# Reading a nanobody interface with AriR

The target is the two-component-system connector protein AriR from Enterobacteriaceae.

Target sequence: MQTQPIIASLSDKTLENFFSRSGEAMAEEAKLLGDVAQEMLAVGMPLTNKNLIICLIKSLDCAEGVVQADIIRKTLEIVVSHTSDDF

Starting nanobody, numbered sequentially along the chain: QVQLQESGGGLVQAGGSLRLSCAASGNTSNILNMGWYRQAPGKEREFVAGIFLSGNTKYADSVKGRFTISRDNAKNTVYLQMNSLKPEDTAVYYCAVKRVDEDSDDGLEDYWGQGTQVTVSS

A model of the two together, with the target as the first chain:
């Protein structure tokens, strides 16, 4: 998966590096994260890991079906793992 | 607030097995991961195993192949199956939960259990 350009604008460069190295394995997660970040920009929300987590939780509450929910959960795992130095 | 109740610790001979349980109660919405840490006397607390909301798992190198973490989402309970136990595994084992907290600086808050003693005799 090509990393969406907006992922490069995130405050956490380790996320950009992760998605760049993941290729097609995390394509849906990278797309979701990019879509969330674009919505955050549209409403003037800072592109921080904290705000990404909050927005992803809201998306999970509204998810339609198991497949979408799984993509959101995996994206959350990635962001949380790059936000905390422990597990 | 989240309350964590560990169980399953005890004394076991080297080579034996134990199964730890940790039940989460209270405000269990928006739990992002659950896991186990341990602390041996005179040592720093160290990560053992974790399970993410996605179902993915992570293990410390020292326990890979011997320990298995699993979760029952309906009961908000995480388990640690510990096989082929060694005296080096002797420690207090702590259940930990990471939850979303919009008021914190990084959006995350950790909750810890009281710990359960595991003692492996040679």
């Amino acid at each position: 998966m090509q990393t969406q350009p907006i992922i490069a604008s995130l405050s956490d460069k380790t996320l950009e590096n992760f998605f760049s190295r993941s290729g097609e394995a995390m394509a849906e997660e990278a797309k979701l994260l990019g879509d969330v970040a674009q919505e955050m920009l549209a409403v003037g929300m800072p592109l921080t890991n904290k705000n990404l987590i909050i927005c992803l939780i809201k998306s999970l509450d509204c998810a339609e079906g198991v497949v979408q929910a799984d993509i959101i959960r995996k994206t959350l795992e990635i962001v949380v793992s790059h936000t905390s130095d422990d597990f | 607030q989240v309350q964590l109740q560990e169980s399953g610790g005890g004394l076991v001979q080297a080579g034996g097995s134990l199964r730890l349980s940790c039940a989460a109660s209270g405000n269990t919405s928006n739990i992002l991961n659950m896991g186990w840490y341990r602390q041996a006397p005179g040592k720093e607390r160290e990560f053992v195993a974790g399970i993410f909301l996605s179902g993915n798992t992570k293990y410390a190198d020292s326990v890979k192949g011997r320990f298995t973490i699993s979760r029952d989402n309906a009961k908000n309970t995480v388990y640690l199956q510990m096989n082929s136990l060694k005296p080096e595994d002797t420690a207090v084992y702590y259940c930990a939960v990471k939850r979303v907290d919009e008021d914190s600086d990084d959006g995350l808050e950790d909750y810890w259990g009281q710990g359960t003693q595991v003692t492996v005799s040679s």

Every structure and effect described here rests on a computer prediction of the interface, not on measurement.

## The binder's CDR2 and CDR3 loops

Where does K58Y belong, relative to the starting baseline: stronger binder, weaker binder or no change?

Prediction: A much weaker binder. The binder's K58, in CDR2, lies against F87, the target's last residue. Two aromatic rings might seem natural partners, yet with tyrosine there is no reliable model of the complex. Perhaps the site suits a slim, flexible chain better than a rigid ring.

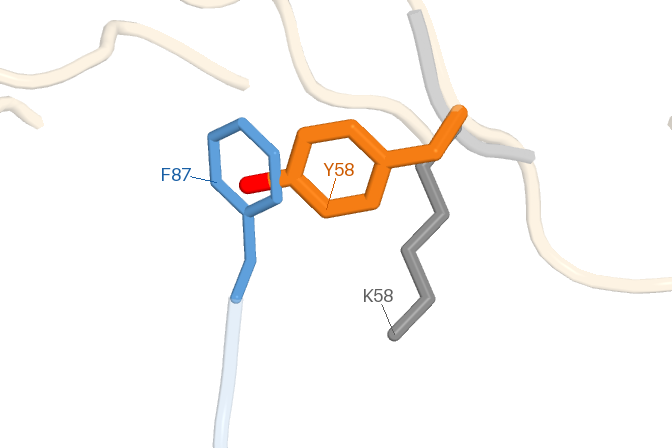
K58Y near target F87, overlaid on the earlier pose, with the old side chain gray, the new one orange and the target's residues blue. Here and below, any dashes link polar atoms that lie close in one sampled model; some don't hold up in repeat predictions, and the text doesn't count them.

How does binding shift, if at all, with L53K and L108G?

Prediction: It shifts sharply downward. In the baseline, binder L53 rests against target R73, while binder L108 covers target I53, V80 and T83. Lysine would bring a positive charge toward arginine, and glycine removes a hydrophobic side chain. Either could hurt, but the mutations come together and the new pose is uncertain.

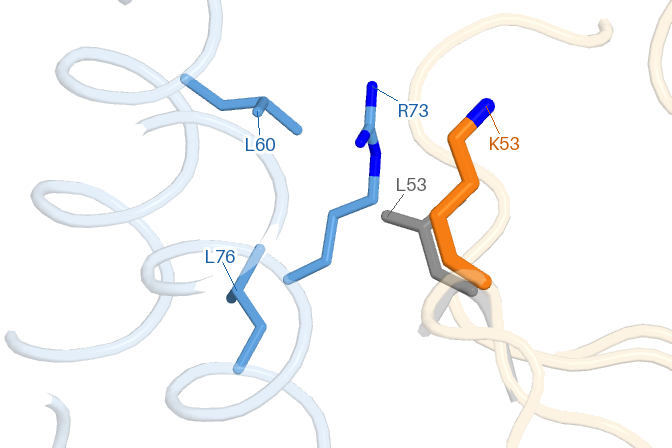
L53K, overlaid on the earlier pose, with target L60, R73 and L76.

Would S54Q with D110L tighten or loosen the grip on the target?

Prediction: Loosen it. Binder S54 nestles against target R73 and K74 and hydrogen-bonds to E77, while binder D110 sits near the similarly charged target D86. Removing that repulsion sounds helpful, but glutamine may be too long for serine's niche. Without a dependable pose, neither mutation can be singled out.

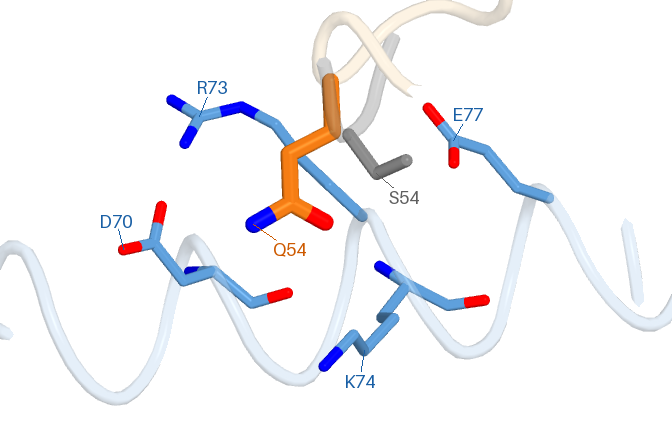
S54Q with target D70, R73, K74 and E77.

Should we prioritize N56S with D106S when choosing binders to make?

Prediction: Yes; binding rises. Binder N56 touches and hydrogen-bonds to target E77, whereas S56 bonds to both K74 and E77. A hydroxyl can donate and accept hydrogen bonds, which suits that oppositely charged pair. Binder position 106 only grazes the target before and after. Elsewhere, binder K98 gains a hydrogen bond to the backbone of target F87, and binder V100 reaches target I53. The mutations share the credit, and both enter the baseline.

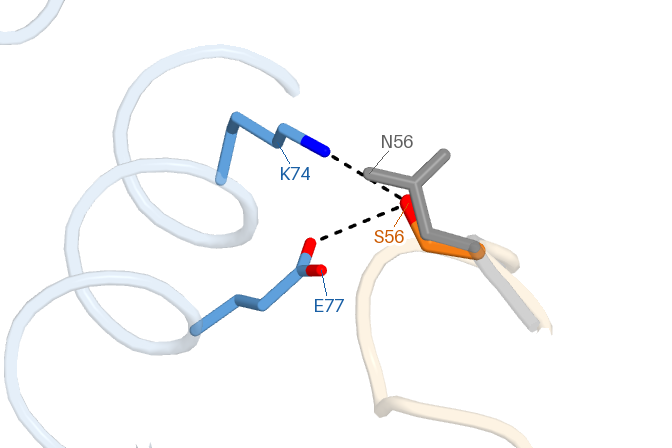
N56S with target K74 and E77.

## CDR3 and the surrounding loops

Which bin takes V100I: stronger, weaker or unchanged?

Prediction: Much weaker. Binder V100 meets two target isoleucines, I53 and I57. I100 keeps only I57 of that pair, and binder K98 loses a hydrogen bond to target S84. One extra carbon apparently disturbs a close fit, even though the side chain stays hydrophobic.

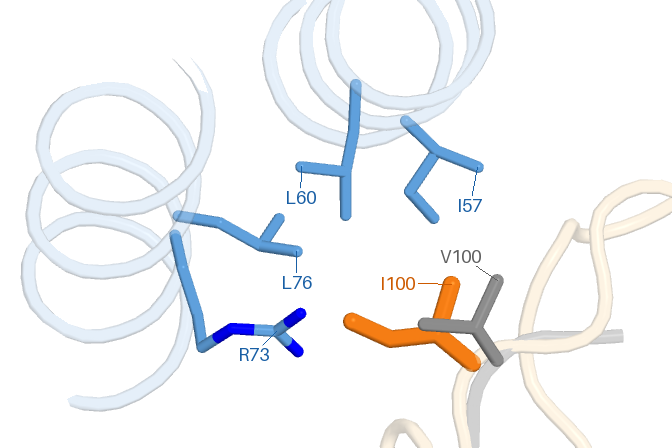
V100I with target I57, L60, R73 and L76, the old binder overlaid on the new pose.

Which way, if any, does binding move with S54D and V100I together?

Prediction: Far downward. No trustworthy pose emerges. Aspartate at binder position 54 could attract target R73 and K74, but it would also face serine's negatively charged partner, E77. Since V100I is damaging alone, we learn only that S54D fails to rescue it.

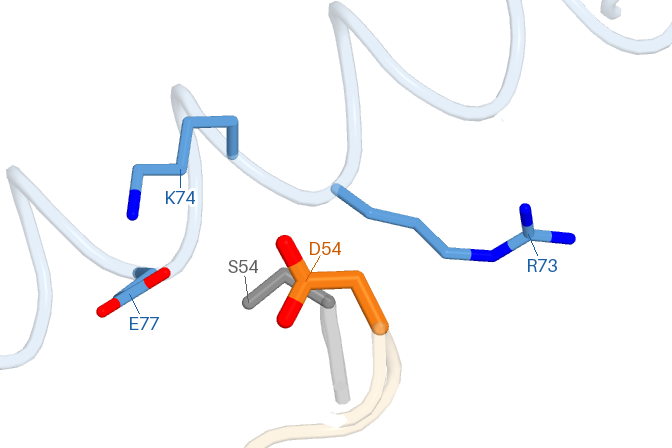
S54D, overlaid on the earlier pose, with target R73, K74 and E77.

Do G107P and L108R tighten the hold or loosen it?

Prediction: Loosen it greatly. Binder G107 merely brushes target K50, but L108 sits on the largely nonpolar patch of target I53, V80 and T83. Arginine would put a charge there, and proline restricts the backbone where glycine allows freedom. Both are plausible causes, though this design cannot be placed reliably.

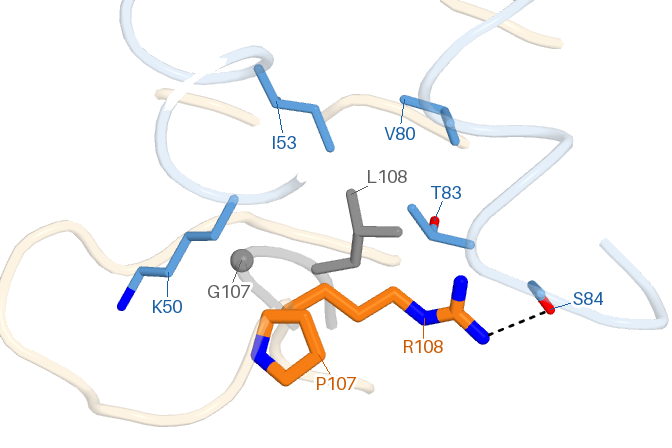
G107P and L108R with target K50, I53, V80, T83 and S84.

Does a design with L53V and E102F deserve priority?

Prediction: No; binding falls steeply. Valine shortens the binder side chain that meets target R73. Phenylalanine replaces binder E102, which leans on target I54 and hydrogen-bonds through its own backbone to target K50. Lost reach, lost charge or added bulk could each matter, and the uncertain pose cannot distinguish them.

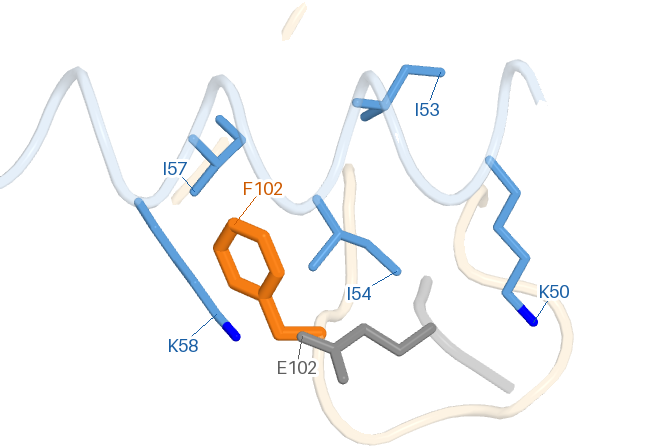
E102F, overlaid on the earlier pose, with target K50, I53, I54, I57 and K58.

How would you sort M34T with D105P: stronger, weaker or no change?

Prediction: Essentially no change. Before and after, binder position 34 scarcely meets target F87, and position 105 only skims target K50. Binder K98 loses its bond to the F87 backbone at little apparent cost. These peripheral mutations seem tolerated, but the baseline stays as it is.

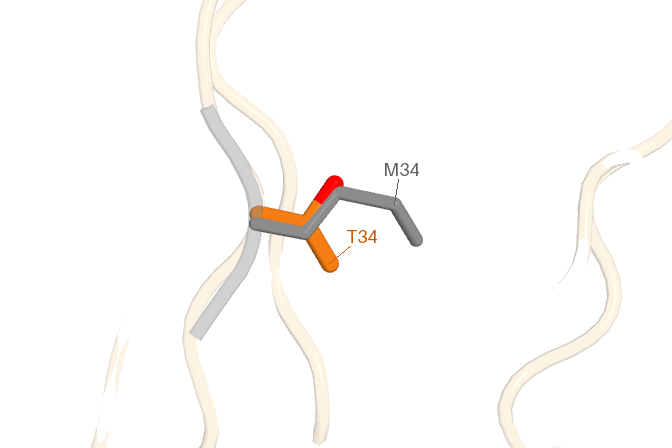
M34T, with no target residue close enough to draw.

What happens to binding with I51L and V100W?

Prediction: It shifts far downward. The binder adopts a different pose, with W100 against target V43 and M45 instead of valine's partners, I53 and I57. Binder position 51, previously in faint contact with target F87, has no consistent partner. Tryptophan probably overfills the original site, in keeping with V100I, although I51L may contribute.

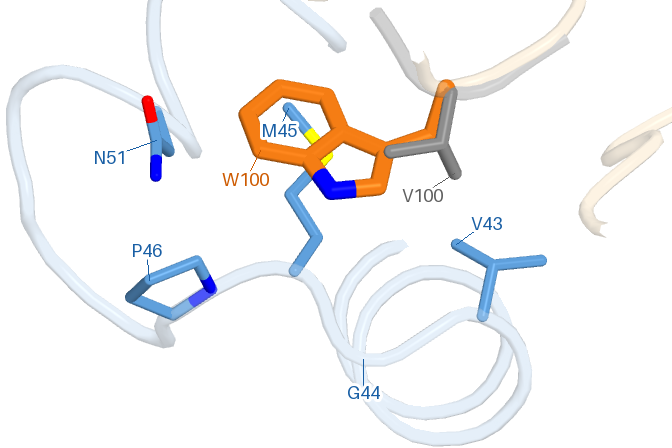
V100W with target V43, G44, M45, P46 and N51, the old binder overlaid on the new pose.

## The target's tail and the K50 edge

Would F52H tighten or loosen the grip?

Prediction: Tighten it. Binder H52 lies against target E77 and F87, just as phenylalanine does, while binder K98 loses its bond to the F87 backbone. The contacts therefore do not explain the gain. A smaller, polar ring may be a better neighbor for glutamate while still offering a flat face to F87. F52H joins the baseline.

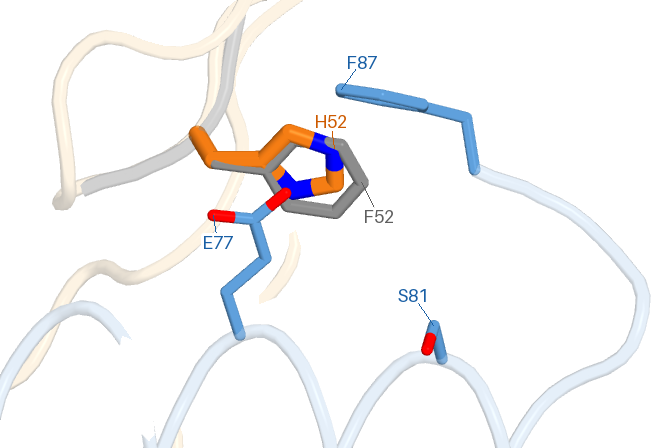
F52H with target E77, S81 and F87.

Should E102D move up our list of binders to make?

Prediction: No; binding drops sharply. Binder E102 contacts target I54 and makes a backbone hydrogen bond to target K50, but with aspartate no convincing pose is found. The charge is the same and the chain is one carbon shorter, suggesting that reach or loop shape matters here.

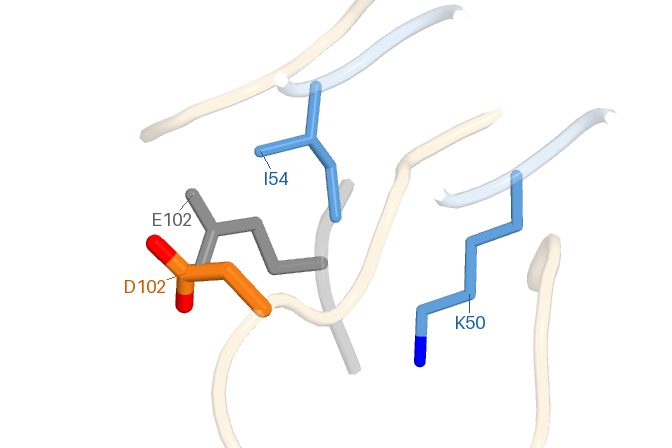
E102D with target K50 and I54.

Does N33L give a stronger binder, a weaker one or no change?

Prediction: A far weaker one. Binder N33, in CDR1, touches target F87. Leucine keeps that contact and adds V80, while binder L32 gains target I53, I57 and V80. However, binder H52 leaves target F87, binder L53 leaves target R73, and binder E102 loses its bond to target K50. The new hydrophobic contacts seem to come at the other loops' expense.

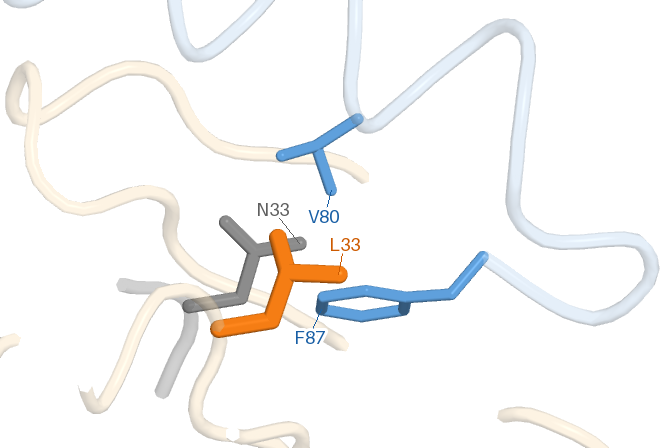
N33L with target V80 and F87.

How, if at all, does binding respond to N33R with S106I?

Prediction: It shifts steeply downward. Binder R33 retains target F87, reaches V80 and forms a salt bridge with D86, and binder Y37 also meets F87. Position 106 remains marginal. Yet binder E102 again loses its bond to target K50, and binder L108 loses target V80. An attractive salt bridge apparently cannot make up for a disturbed CDR3, whichever mutation disturbs it.

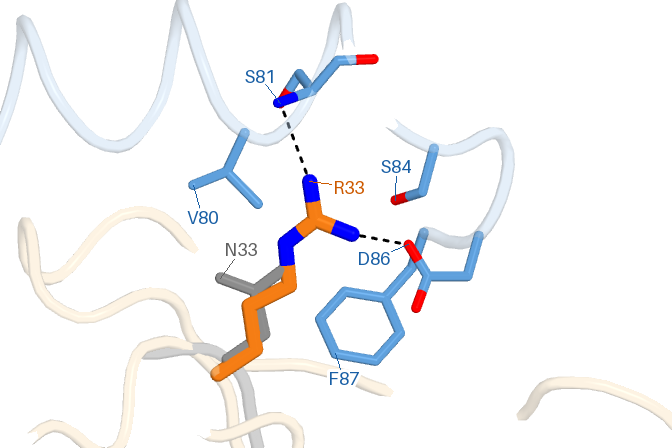
N33R with target V80, S81, S84, D86 and F87.

Is the grip tighter or looser with N30K and D110N?

Prediction: Looser. Binder position 30 touches target I57 either way. N110 replaces a like-charge pairing with a hydrogen bond to target D86 and also meets F87. That target residue gains contacts with binder N33, Y37 and A96 but loses H52 and K58. This exchange may be unfavorable, though the effect of N30K cannot be separated out.

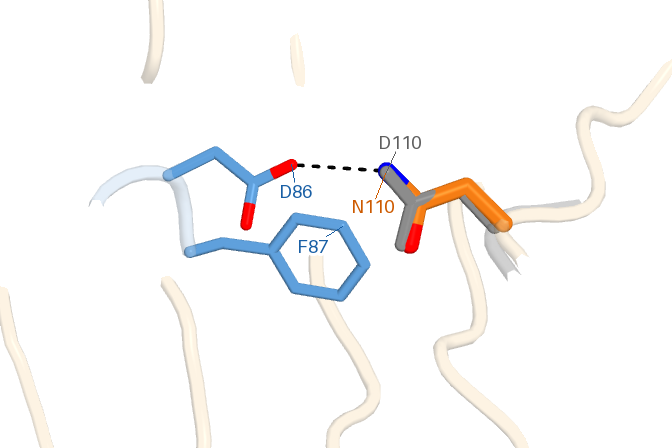
D110N with target D86 and F87.

## The E77 helix and neighboring F87

Is L53I worth prioritizing?

Prediction: Yes; binding rises. The binder's new I53 keeps leucine's contact with target R73 and adds target L76. Leucine and isoleucine are the same size, so the likely advantage is branching that presents nonpolar surface to L76. L53I is carried into the baseline.

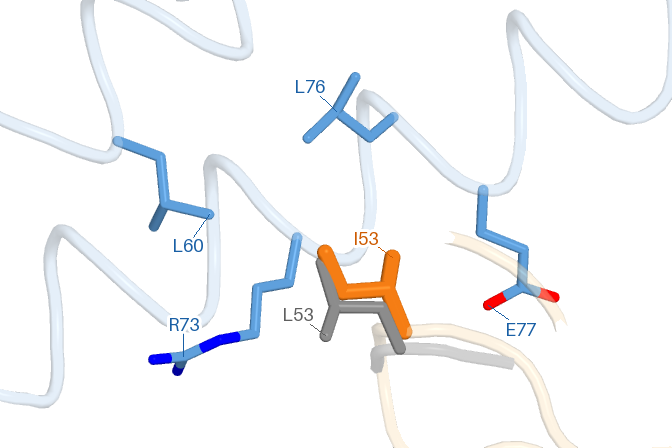
L53I with target L60, R73, L76 and E77.

Where would you file S56M with D103W: stronger, weaker or unchanged?

Prediction: Much weaker. Methionine lacks the hydroxyl that suits binder S56 to its hydrogen-bond partners, target K74 and E77. Tryptophan adds bulk and removes a negative charge where binder D103 lightly touches target K50. The resulting pose is unreliable, and either mutation could be responsible.

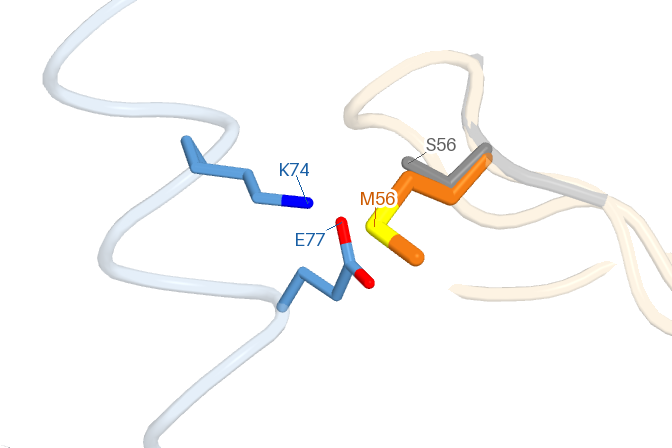
S56M, overlaid on the earlier pose, with target K74 and E77.

Can you tell how binding shifts, if at all, with S56T?

Prediction: It doesn't shift appreciably. Binder T56 keeps the hydrogen bond to target E77 and rests against that residue, but gives up the bond to K74. The K74 bond thus seems dispensable when a small hydroxyl side chain still engages E77. The baseline keeps serine.

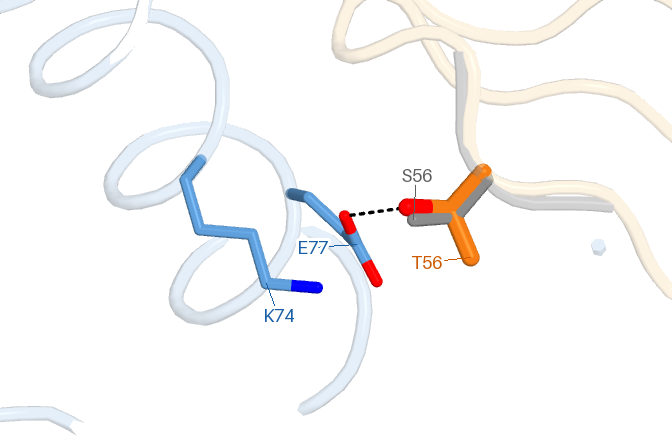
S56T with target K74 and E77.

Would N33Y tighten or loosen the hold on AriR?

Prediction: Loosen it greatly. Tyrosine preserves asparagine's contact with target F87, and binder L32 gains target I53, I57 and V80. Meanwhile, binder I53 loses target R73, binder V100 loses target I57, and binder L108 loses target I53. As with leucine and arginine, a larger residue at position 33 appears to unsettle distant contacts.

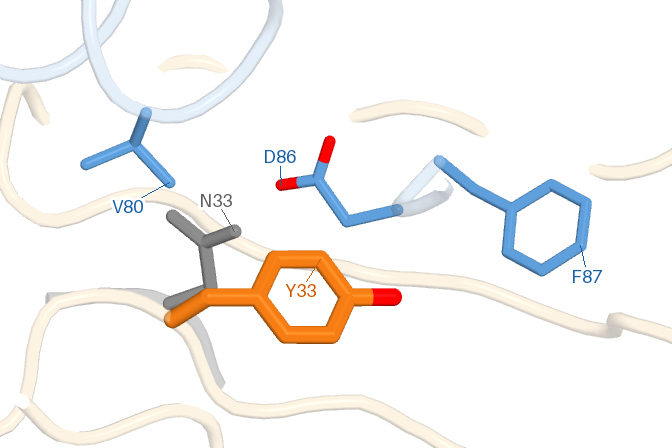
N33Y with target V80, D86 and F87.

## The whole interface

The best design carries F52H, L53I, N56S and D106S, and its predicted binding is far better than that of the starting nanobody.

Final sequence: QVQLQESGGGLVQAGGSLRLSCAASGNTSNILNMGWYRQAPGKEREFVAGIHISGSTKYADSVKGRFTISRDNAKNTVYLQMNSLKPEDTAVYYCAVKRVDEDSDSGLEDYWGQGTQVTVSS

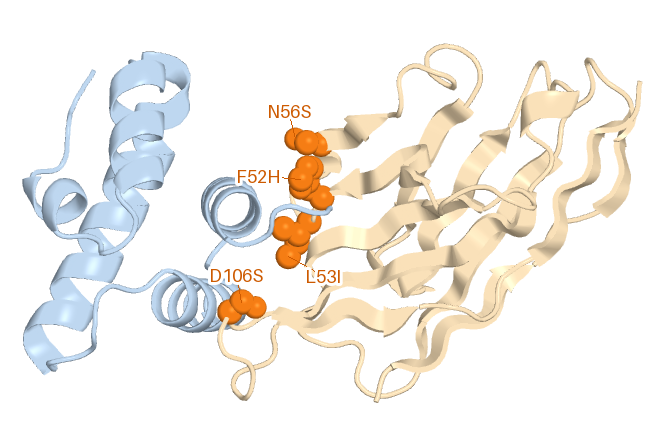
The final complex, with the target pale blue, the binder pale orange and side chains that differ from the start as orange spheres.

So what does AriR want from a binder? Along the target helix bearing R73, K74, L76 and E77, the predictions favor histidine at binder position 52, isoleucine at 53 and small hydroxyl side chains nearby: serine or threonine at 56 and, less certainly, serine at 54. Around target F87, they favor keeping binder N33 compact and K58 a lysine, alongside F47 and H52. Binder K98 supplies a positive partner for target D86.

In CDR3, the predictions favor valine at 100 against target I53 and I57, and glutamate at 102 beside target K50 and I54. Leucine at 108 suits the patch formed by target I53, V80 and T83, although its replacements appear only in paired mutations.

The predictions argue against enlarging binder positions 33 or 100, shortening 102, or putting tyrosine at 58. Neither design that neutralizes binder D110 improves on its baseline. Overall, they favor modest changes in shape and polarity that let CDR2 and CDR3 keep their partners at the same time.